A nanobody against a cytochrome c domain-containing protein

The surface in question is a largely nonpolar patch, rich in proline, with aromatic rings, methionines and small residues, and an acidic residue among them. It belongs to the cytochrome c domain-containing protein of Pseudoxanthomonas winnipegensis, and the binder that covers it is a nanobody. Everything said here about structure and binding comes from computation; none of it has been measured in a laboratory.

Target sequence: MVSDRAGVRASAMAPPPSGGGVGAQTPSSSSRSARHRMPGVLAFLLLASPAVGASGQAADTVPFTAQQSAQGARVYAQHCAACHGQQLEGFSGPVLAGPAFYGRDMGVPLHATFQYMARDMPVGRPGSLRREDYAALMALILEKNGYPAGDVTLDYDTALHADAPLYFHRP
Starting nanobody sequence: QVQLVESGGGLVQPGRSLRLSCAASGYGFSMNPFAWYRQAPGKQRELVASIFPDGTTKYADSVKGRFTISRDNGKNTVYLQMNSLKPEDTAVYYCNVGFQDYWGQGTQVTVSS

Folding the sequences together gives this model.
């Protein structure tokens, strides 16, 4: 059981370590939505789906929309793909999605990646994109890593503080 | 291709300190998460400490307060400062860049009288 051949090589195919499997649950609802302006009477039936917030998925659920991810794809193609690959597969920059991306056990919080991206990317023009473009880029990364899209937009400030783990969801 | 080289292990007495180093090459260092794992004989490999791209850290309960993970982006190196070492800390320590397939060779730490 000792890993004596954990040598200096790029091909060490160690299984994921144990210990990372503890359930982290941070069910915190996102910020009070900007849709606060509507009188609430008529939306009563739509949100009577108490099972919508399905408890079993709270730790892996991050709000973003498919439209937001599509916006992220346009921004990505323009500013990111040259370094990170057309399919987020990595090139001169690291992989951003797929089986080689983060595993669940390491527990990388979404905010850690988002804060770095928003501050230091793109290389050569750090922090130069609009706030909504950084949020859209994160939505793209989430979607390409198997997070389900929904009806709530991921905003910049939510992404800056999100504790949800960021990792590739194997199908 | 990413290469990780650990160093700094050795034999030390209980209560002493060691600093492990992990020199990394390949992808952009500062944008990657890094972790130290350890594996004792007969046990599964376990996470010891992680450091993330924004500088935040995570520790196993058994080492919290005694171990400190850090990174030097100028030297492409991750460190594990291990203080107040106990015999239970005896293990091979591995560095991992956040991608699941890239591990260093490991460095042995033995805490014994």
């Amino acid at each position: 059981m000792v890993s004596d051949r954990a040598g200096v090589r790029a091909s060490a195919m160690a299984p994921p370590p144990s210990g990372g499997g503890v359930g982290a649950q941070t069910p915190s609802s996102s910020s009070r939505s900007a849709r606060h302006r509507m009188p609430g009477v008529l939306a009563f039936l739509l949100l009577a789906s108490p099972a919508v917030g399905a408890s079993g998925q709270a730790a892996d659920t991050v709000p973003f929309t498919a439209q937001q991810s599509a916006q992220g794809a346009r921004v990505y193609a323009q500013h990111c793909a040259a370094c990170h690959g057309q399919q987020l597969e990595g090139f001169s920059g690291p992989v951003l999605a797929g089986p080689a991306f983060y595993g669940r056990d390491m527990g990388v919080p979404l905010h850690a990646t988002f804060q770095y991206m928003a501050r230091d990317m793109p290389v050569g023009r750090p922090g130069s994109l609009r706030r909504e473009d950084y949020a859209a880029l994160m939505a793209l990364i989430l979607e390409k890593n198997g997070y389900p899209a929904g009806d709530v937009t991921l905003d910049y400030d939510t992404a800056l503080h999100a504790d949800a783990p960021l990792y590739f969801h194997r199908p | 291709q990413v290469q990780l080289v650990e160093s700094g292990g050795g034999l030390v007495q209980p209560g002493r300190s060691l600093r492990l180093s992990c020199a990394a090459s390949g992808y952009g260092f500062s944008m990657n998460p890094f972790a130290w794992y350890r594996q004792a004989p007969g046990k599964q490999r376990e996470l010891v400490a992680s450091i993330f791209p924004d500088g935040t850290t995570k520790y196993a309960d058994s080492v919290k307060g005694r171990f400190t993970i850090s990174r030097d982006n100028g030297k492409n190196t991750v460190y594990l400062q291990m203080n107040s070492l106990k015999p239970e800390d005896t293990a091979v320590y591995y560095c991992n860049v956040g991608f699941q397939d890239y591990w260093g060779q490991g460095t042995q730490v033995t805490v014994s009288s």

Residues are numbered sequentially along each chain as shown. In the starting model, the binder's first loop (CDR1) sets Met31 against the target's Pro94, Tyr116 and Met121, and Pro33 against Tyr102, Met106 and Val108. In the second loop (CDR2), Phe52 lies on Gly107, Val108 and Pro109, while Asp54 hydrogen-bonds to His111. The third loop (CDR3) adds Phe99 and its neighbors, and framework Tyr37 hydrogen-bonds to Asp105. Each trial below changes the best design so far, which at first is this starting nanobody.

1. Phe99, in the binder's CDR3, rests on the target's Pro94, Val95, Phe101 and Tyr102. I'd welcome your opinion on whether F99D pushes the predicted affinity of the binder up or down. Prediction: Up, plainly, and the mutation is carried forward. The binder shifts, and Asp99 now touches only Ala100. Elsewhere, binder Gly98 and target Gly103 form a backbone-to-backbone hydrogen bond, and binder Asp101 forms a salt bridge with Arg170, though Trp103 leaves Ala14. The new charge pairing probably helps to offset the lost aromatic contacts.

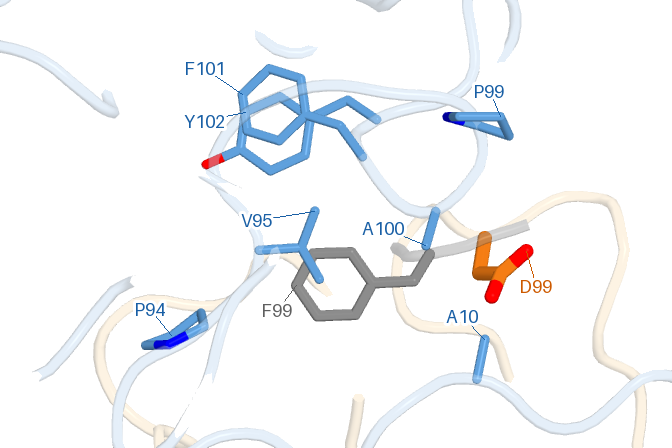
Close-up of F99D, with the old side chain gray, the new one orange and target residues Ala10, Pro94, Val95, Pro99, Ala100, Phe101 and Tyr102 blue. Only one of the repeated predictions is pictured each time, with dashes for its possible hydrogen bonds; the text goes by what most predictions agree on, which may be fewer bonds.

2. Met31 in CDR1 sits against the target's Pro94, Leu96 and Tyr116, and Gln100 in CDR3 lies on Gly103. Explain what M31S + Q100R does to the modelled binding of the binder. Prediction: It impairs binding severely, so the best design so far stands. The model no longer settles on a trustworthy placement, so there are no new contacts to read. Serine is smaller and more polar than methionine and would suit these nonpolar neighbors less well, but the trial does not separate the two mutations.

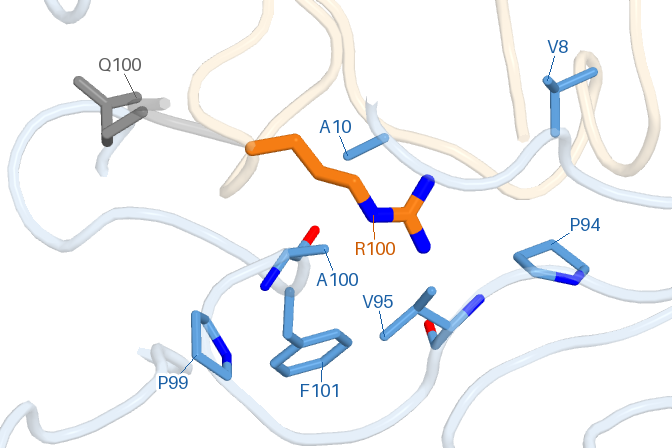
Close-up of Q100R laid onto the earlier design's pose, with target residues Val8, Ala10, Pro94, Val95, Pro99, Ala100 and Phe101.

3. Gly28 in CDR1 only grazes the target's Pro94, and Asn96 in CDR3 only grazes Met106. Does G28Y + N96W reduce the binder's predicted affinity for the target? Prediction: Yes, affinity seems to fall a long way, and the pair is dropped. No reliable arrangement of the complex emerges. Both replacements are large aromatic residues, and one or both may be too bulky for the space available; which one matters is unknown.

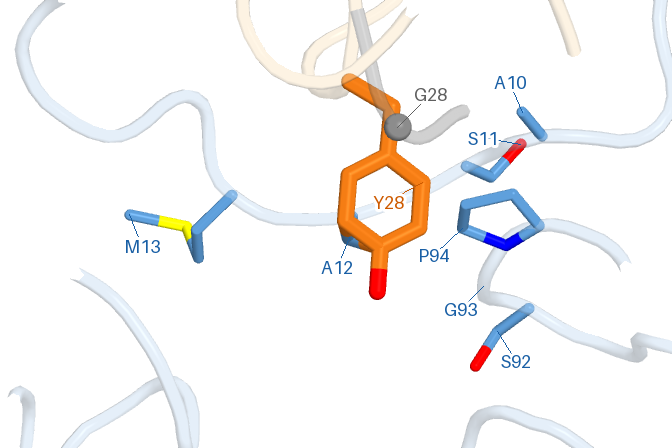
Close-up of G28Y, with target residues Ala10, Ser11, Ala12, Met13, Ser92, Gly93 and Pro94.

4. Gly26 in CDR1 has no steady contact with the target, while Pro53 in CDR2 rests on Ala112 and Tyr116. Does G26L + P53I leave the predicted binding affinity of the binder intact? Prediction: No, affinity drops sharply, and the best design so far is unchanged. The complex cannot be placed with confidence. Isoleucine is nonpolar, as proline is, so polarity offers no ready answer at position 53, and the earlier contacts do not explain the size of the loss.

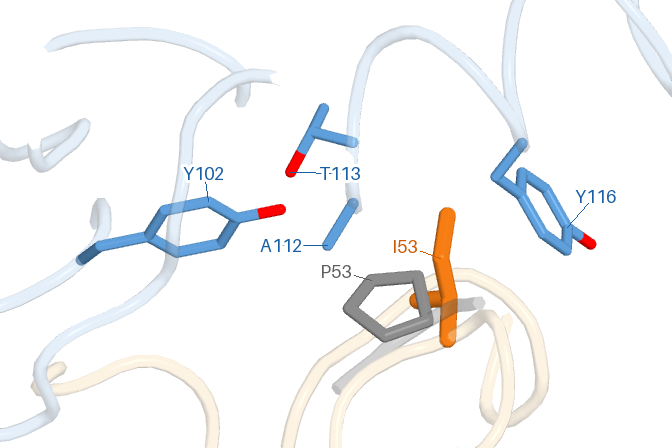
Close-up of P53I laid onto the earlier design's pose, with target residues Tyr102, Ala112, Thr113 and Tyr116.

5. Pro33 in CDR1 touches the target's Tyr102, Met106 and Val108, and Gln100 in CDR3 touches Gly103. Would ordering P33A + Q100R give me a better binder than I have now? Prediction: Yes, a plainly better binder, and both mutations are carried forward. After a shift in pose, Ala33 makes a backbone hydrogen bond to Tyr102 and still touches Tyr102 and Val108. Arg100 forms a salt bridge with Asp105, while the Gly98 to Gly103 hydrogen bond is lost. Opposite charges meeting at Asp105 are a likely benefit, though credit cannot be divided. Since Q100R is tolerated here, M31S looks the likelier culprit in trial 2.

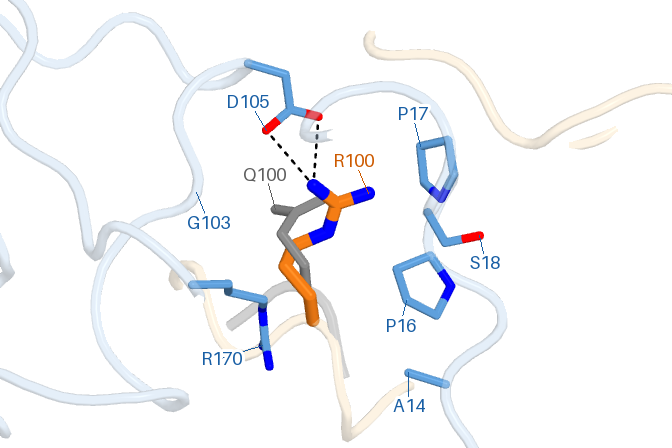
Close-up of Q100R, with target residues Ala14, Pro16, Pro17, Ser18, Gly103, Asp105 and Arg170.

6. Ala33 in CDR1 has its backbone hydrogen bond to the target's Tyr102 and touches Val108 too; Phe52 in CDR2 covers Gly107, Val108 and Pro109. Should A33V + F52M go into the affinity-maturation round? Prediction: No; it seems to undermine binding badly, and neither mutation is kept. The model gives no dependable pose. Both new residues are nonpolar, so polarity is not the obvious problem. Losing the aromatic ring at position 52 may contribute, but the pair leaves that open.

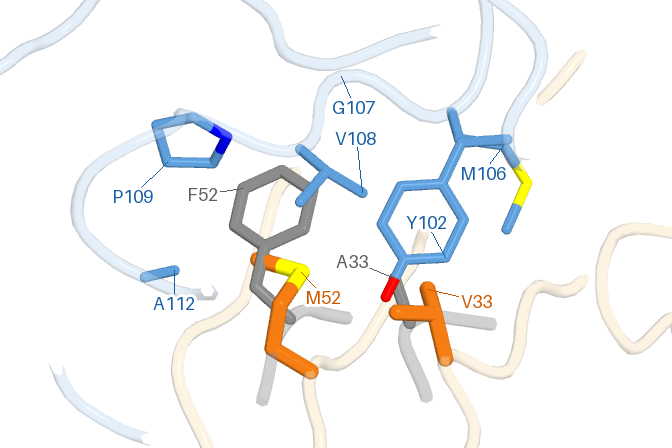
Close-up of F52M and A33V, with target residues Tyr102, Met106, Gly107, Val108, Pro109 and Ala112.

7. Asp54 in CDR2 now touches the target's Ala112, and Asp99 in CDR3 forms a salt bridge with Arg9 while resting on Ala100. I'd welcome your opinion on whether D54E + D99P pushes the predicted affinity of the binder up or down. Prediction: Down, and by a large margin, so the best design so far remains. How the altered binder would sit is unclear. Proline carries no charge and cannot replace the salt bridge to Arg9, which is a probable part of the loss; the share due to D54E is unknown.

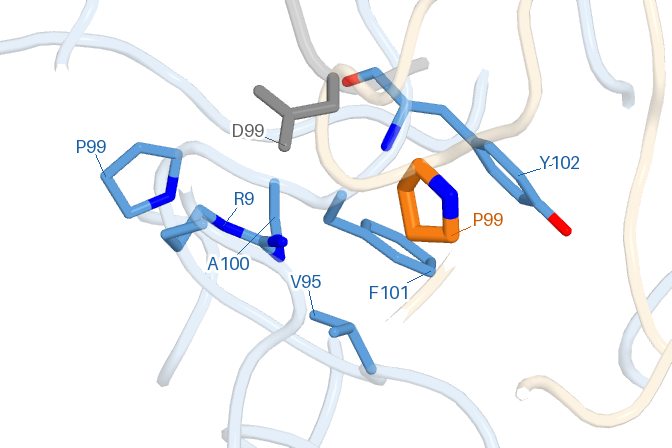
Close-up of D99P laid onto the earlier design's pose, with target residues Arg9, Val95, Pro99, Ala100, Phe101 and Tyr102.

8. Gly28 in CDR1 barely reaches the target's Pro94, whereas Asn32, in the same loop, rests on it. Explain what G28L + N32Y does to the modelled binding of the binder. Prediction: It enhances binding plainly, and both mutations are carried forward. Leu28 now lies against Pro94, Met121 and Val123, Tyr32 keeps the contact with Pro94, and binder Ser30 gains a hydrogen bond to Tyr116. A nonpolar leucine among nonpolar residues is a natural match, though the two mutations were not tested apart.

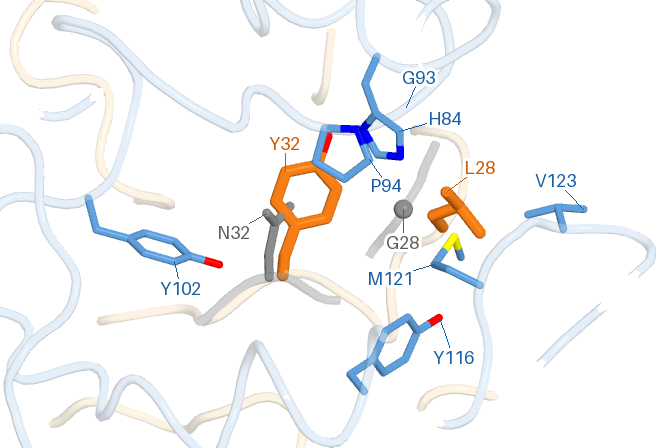
Close-up of G28L and N32Y, with target residues His84, Gly93, Pro94, Tyr102, Tyr116, Met121 and Val123.

9. Ala33 in CDR1 holds its backbone hydrogen bond to the target's Tyr102 and touches Val108, while Arg100 in CDR3 now lies on Pro15 and Pro16. Does A33V + R100I reduce the binder's predicted affinity for the target? Prediction: Yes, affinity seems to decrease greatly, and the mutations are set aside. No pose can be trusted. Isoleucine could in principle suit two prolines, so the contacts alone do not account for the result. A33V has now failed in two different pairs, which raises suspicion without proving its guilt.

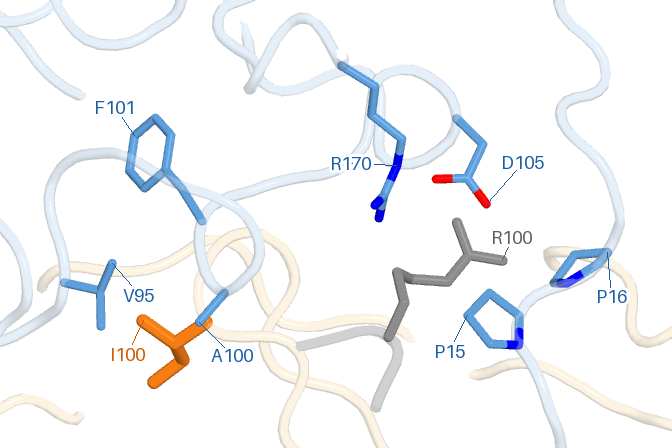
Close-up of R100I laid onto the earlier design's pose, with target residues Pro15, Pro16, Val95, Ala100, Phe101, Asp105 and Arg170.

10. Tyr32 in CDR1 rests on the target's Pro94, and Pro53 in CDR2 on Tyr116. Does Y32M + P53T leave the predicted binding affinity of the binder intact? Prediction: No, affinity drops heavily, and the best design so far holds. The pose shifts: Met32 only brushes Tyr102, while Thr53 keeps Tyr116 and hydrogen-bonds to the backbone of Ala112. Binder Asp101 gains a salt bridge with Arg170, but Leu28 loses Met121 and Val123. The new polar contacts probably do not repay the lost nonpolar ones.

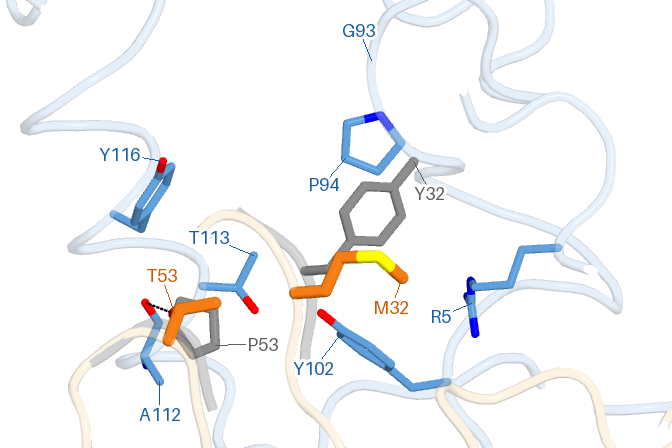
Close-up of Y32M and P53T, with target residues Arg5, Gly93, Pro94, Tyr102, Ala112, Thr113 and Tyr116.

11. Ser30 in CDR1 hydrogen-bonds to the target's Tyr116 and rests against it, and Tyr102 in CDR3 lies on Arg9. Would ordering S30W + Y102V give me a better binder than I have now? Prediction: No, a much worse binder, and neither mutation is retained. The model finds no convincing placement. Tryptophan is far larger than serine and may not fit beside Tyr116, but the effect of Y102V cannot be told apart from it.

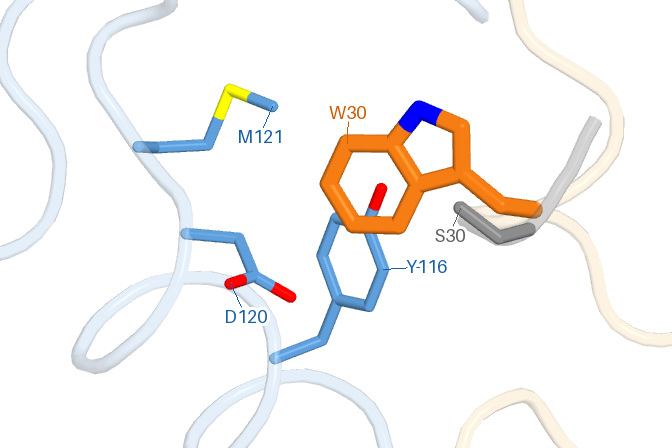
Close-up of S30W laid onto the earlier design's pose, with target residues Tyr116, Asp120 and Met121.

12. Leu28 in CDR1 lies against the target's Pro94, Met121 and Val123. Should L28F go into the affinity-maturation round? Prediction: No; it seems to undermine binding strongly, and leucine stays. The binder shifts, and Phe28 meets Ser92 and Gly93 instead. Binder Tyr27 loses Ser92, and Lys58 loses its hydrogen bond to the backbone of Asp105. This mutation stands alone, so the loss is its own; the larger aromatic side chain probably does not fit where leucine did.

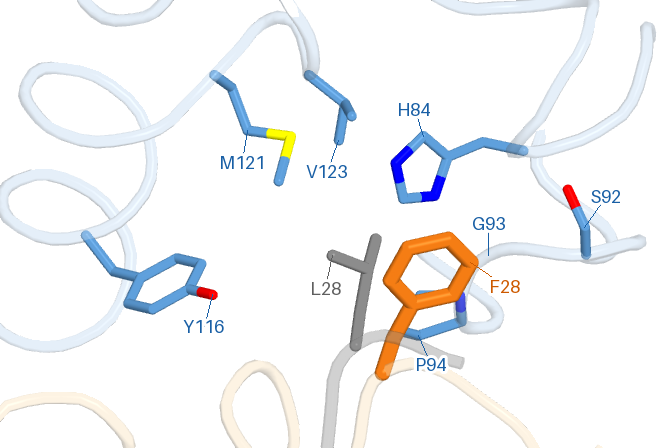
Close-up of L28F, with target residues His84, Ser92, Gly93, Pro94, Tyr116, Met121 and Val123.

13. Gly98 in CDR3 lightly touches the target's Pro99, Ala100, Phe101, Tyr102, Gly103 and Met106, and Arg100 lies on Pro15 and Pro16. I'd welcome your opinion on whether G98V + R100Y pushes the predicted affinity of the binder up or down. Prediction: Down, very markedly, so the best design so far is untouched. The pose is too uncertain to interpret. With so many target residues close to Gly98, even valine's modest bulk may be too much, although R100Y could share the blame.

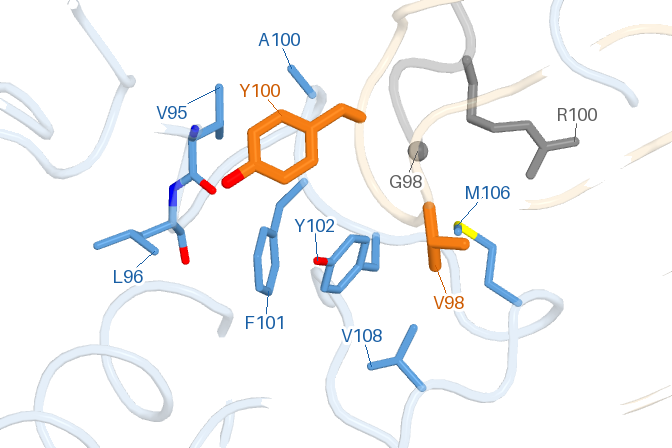
Close-up of R100Y and G98V laid onto the earlier design's pose, with target residues Val95, Leu96, Ala100, Phe101, Tyr102, Met106 and Val108.

14. Ser50 in CDR2 hydrogen-bonds through its side chain to the backbone of the target's Met106. Explain what S50W does to the modelled binding of the binder. Prediction: It impairs binding severely, and serine is kept. Trp50 still hydrogen-bonds to the Met106 backbone and also covers Met106, Gly107, Val108 and Pro109, but the whole binder adopts a different pose. The much larger side chain probably forces that move, so added local contacts need not mean stronger predicted binding.

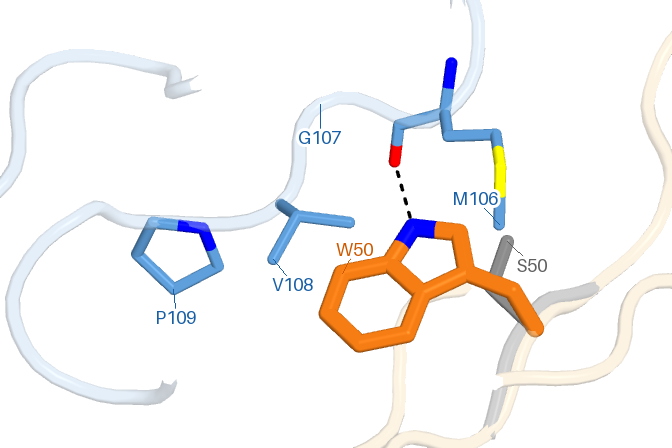
Close-up of S50W, the old binder laid onto the new pose, with target residues Met106, Gly107, Val108 and Pro109.

15. Tyr27 in CDR1 rests on the target's Ser92, and Arg100 in CDR3 on Pro15 and Pro16. Does Y27S + R100W reduce the binder's predicted affinity for the target? Prediction: Yes, affinity seems to fall greatly, and both mutations are rejected. In a shifted pose, Ser27 hydrogen-bonds to the backbone of Ser92, Trp100 touches Arg9 and Gly103, and Leu28 loses Val123. Tryptophan lacks arginine's charge and here sits beside a positively charged arginine, a plausible but unisolated cause.

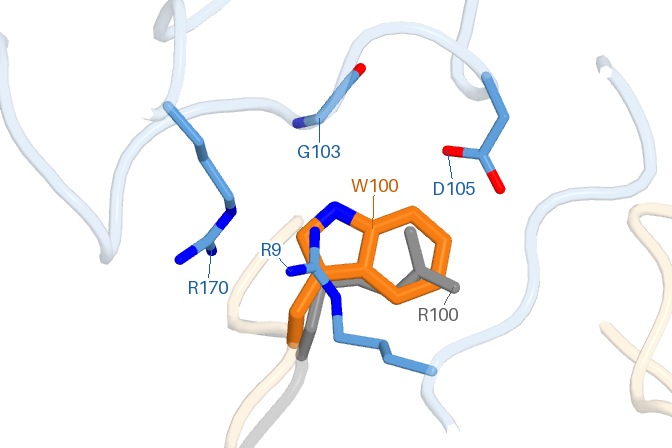
Close-up of R100W, the old binder laid onto the new pose, with target residues Arg9, Gly103, Asp105 and Arg170.

The best design overall is the one reached in trial 8. It carries G28L, N32Y, P33A, F99D and Q100R, and is predicted to bind far better than the starting nanobody.

Final nanobody sequence: QVQLVESGGGLVQPGRSLRLSCAASGYLFSMYAFAWYRQAPGKQRELVASIFPDGTTKYADSVKGRFTISRDNGKNTVYLQMNSLKPEDTAVYYCNVGDRDYWGQGTQVTVSS

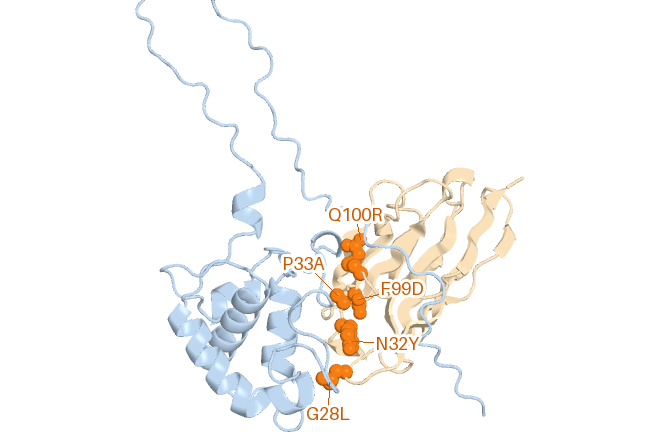
The whole final complex, with the target pale blue, the binder pale orange and the side chains that differ from the start shown as orange spheres.

What does this target want from a binder? In CDR1, the predictions favor a medium-sized nonpolar side chain at position 28, where leucine meets Pro94, Met121 and Val123; phenylalanine fails there on its own. They also favor Met31 and Tyr32 near Pro94, and a small alanine at position 33, beside Tyr102 and Val108. In CDR2, they favor a small polar serine at position 50, Phe52 over Gly107 to Pro109, and Pro53 against Tyr116. In CDR3, they favor slim Gly98, acidic Asp99 to pair with Arg9, and Arg100 near Pro15 and Pro16; isoleucine, tyrosine and tryptophan at position 100 all came in losing pairs. Best avoided are oversized side chains at positions 28 and 50, and probably the loss of charge at 99. Apart from L28F, S50W and F99D, every mutation was tried with a partner, so the other lessons remain tentative.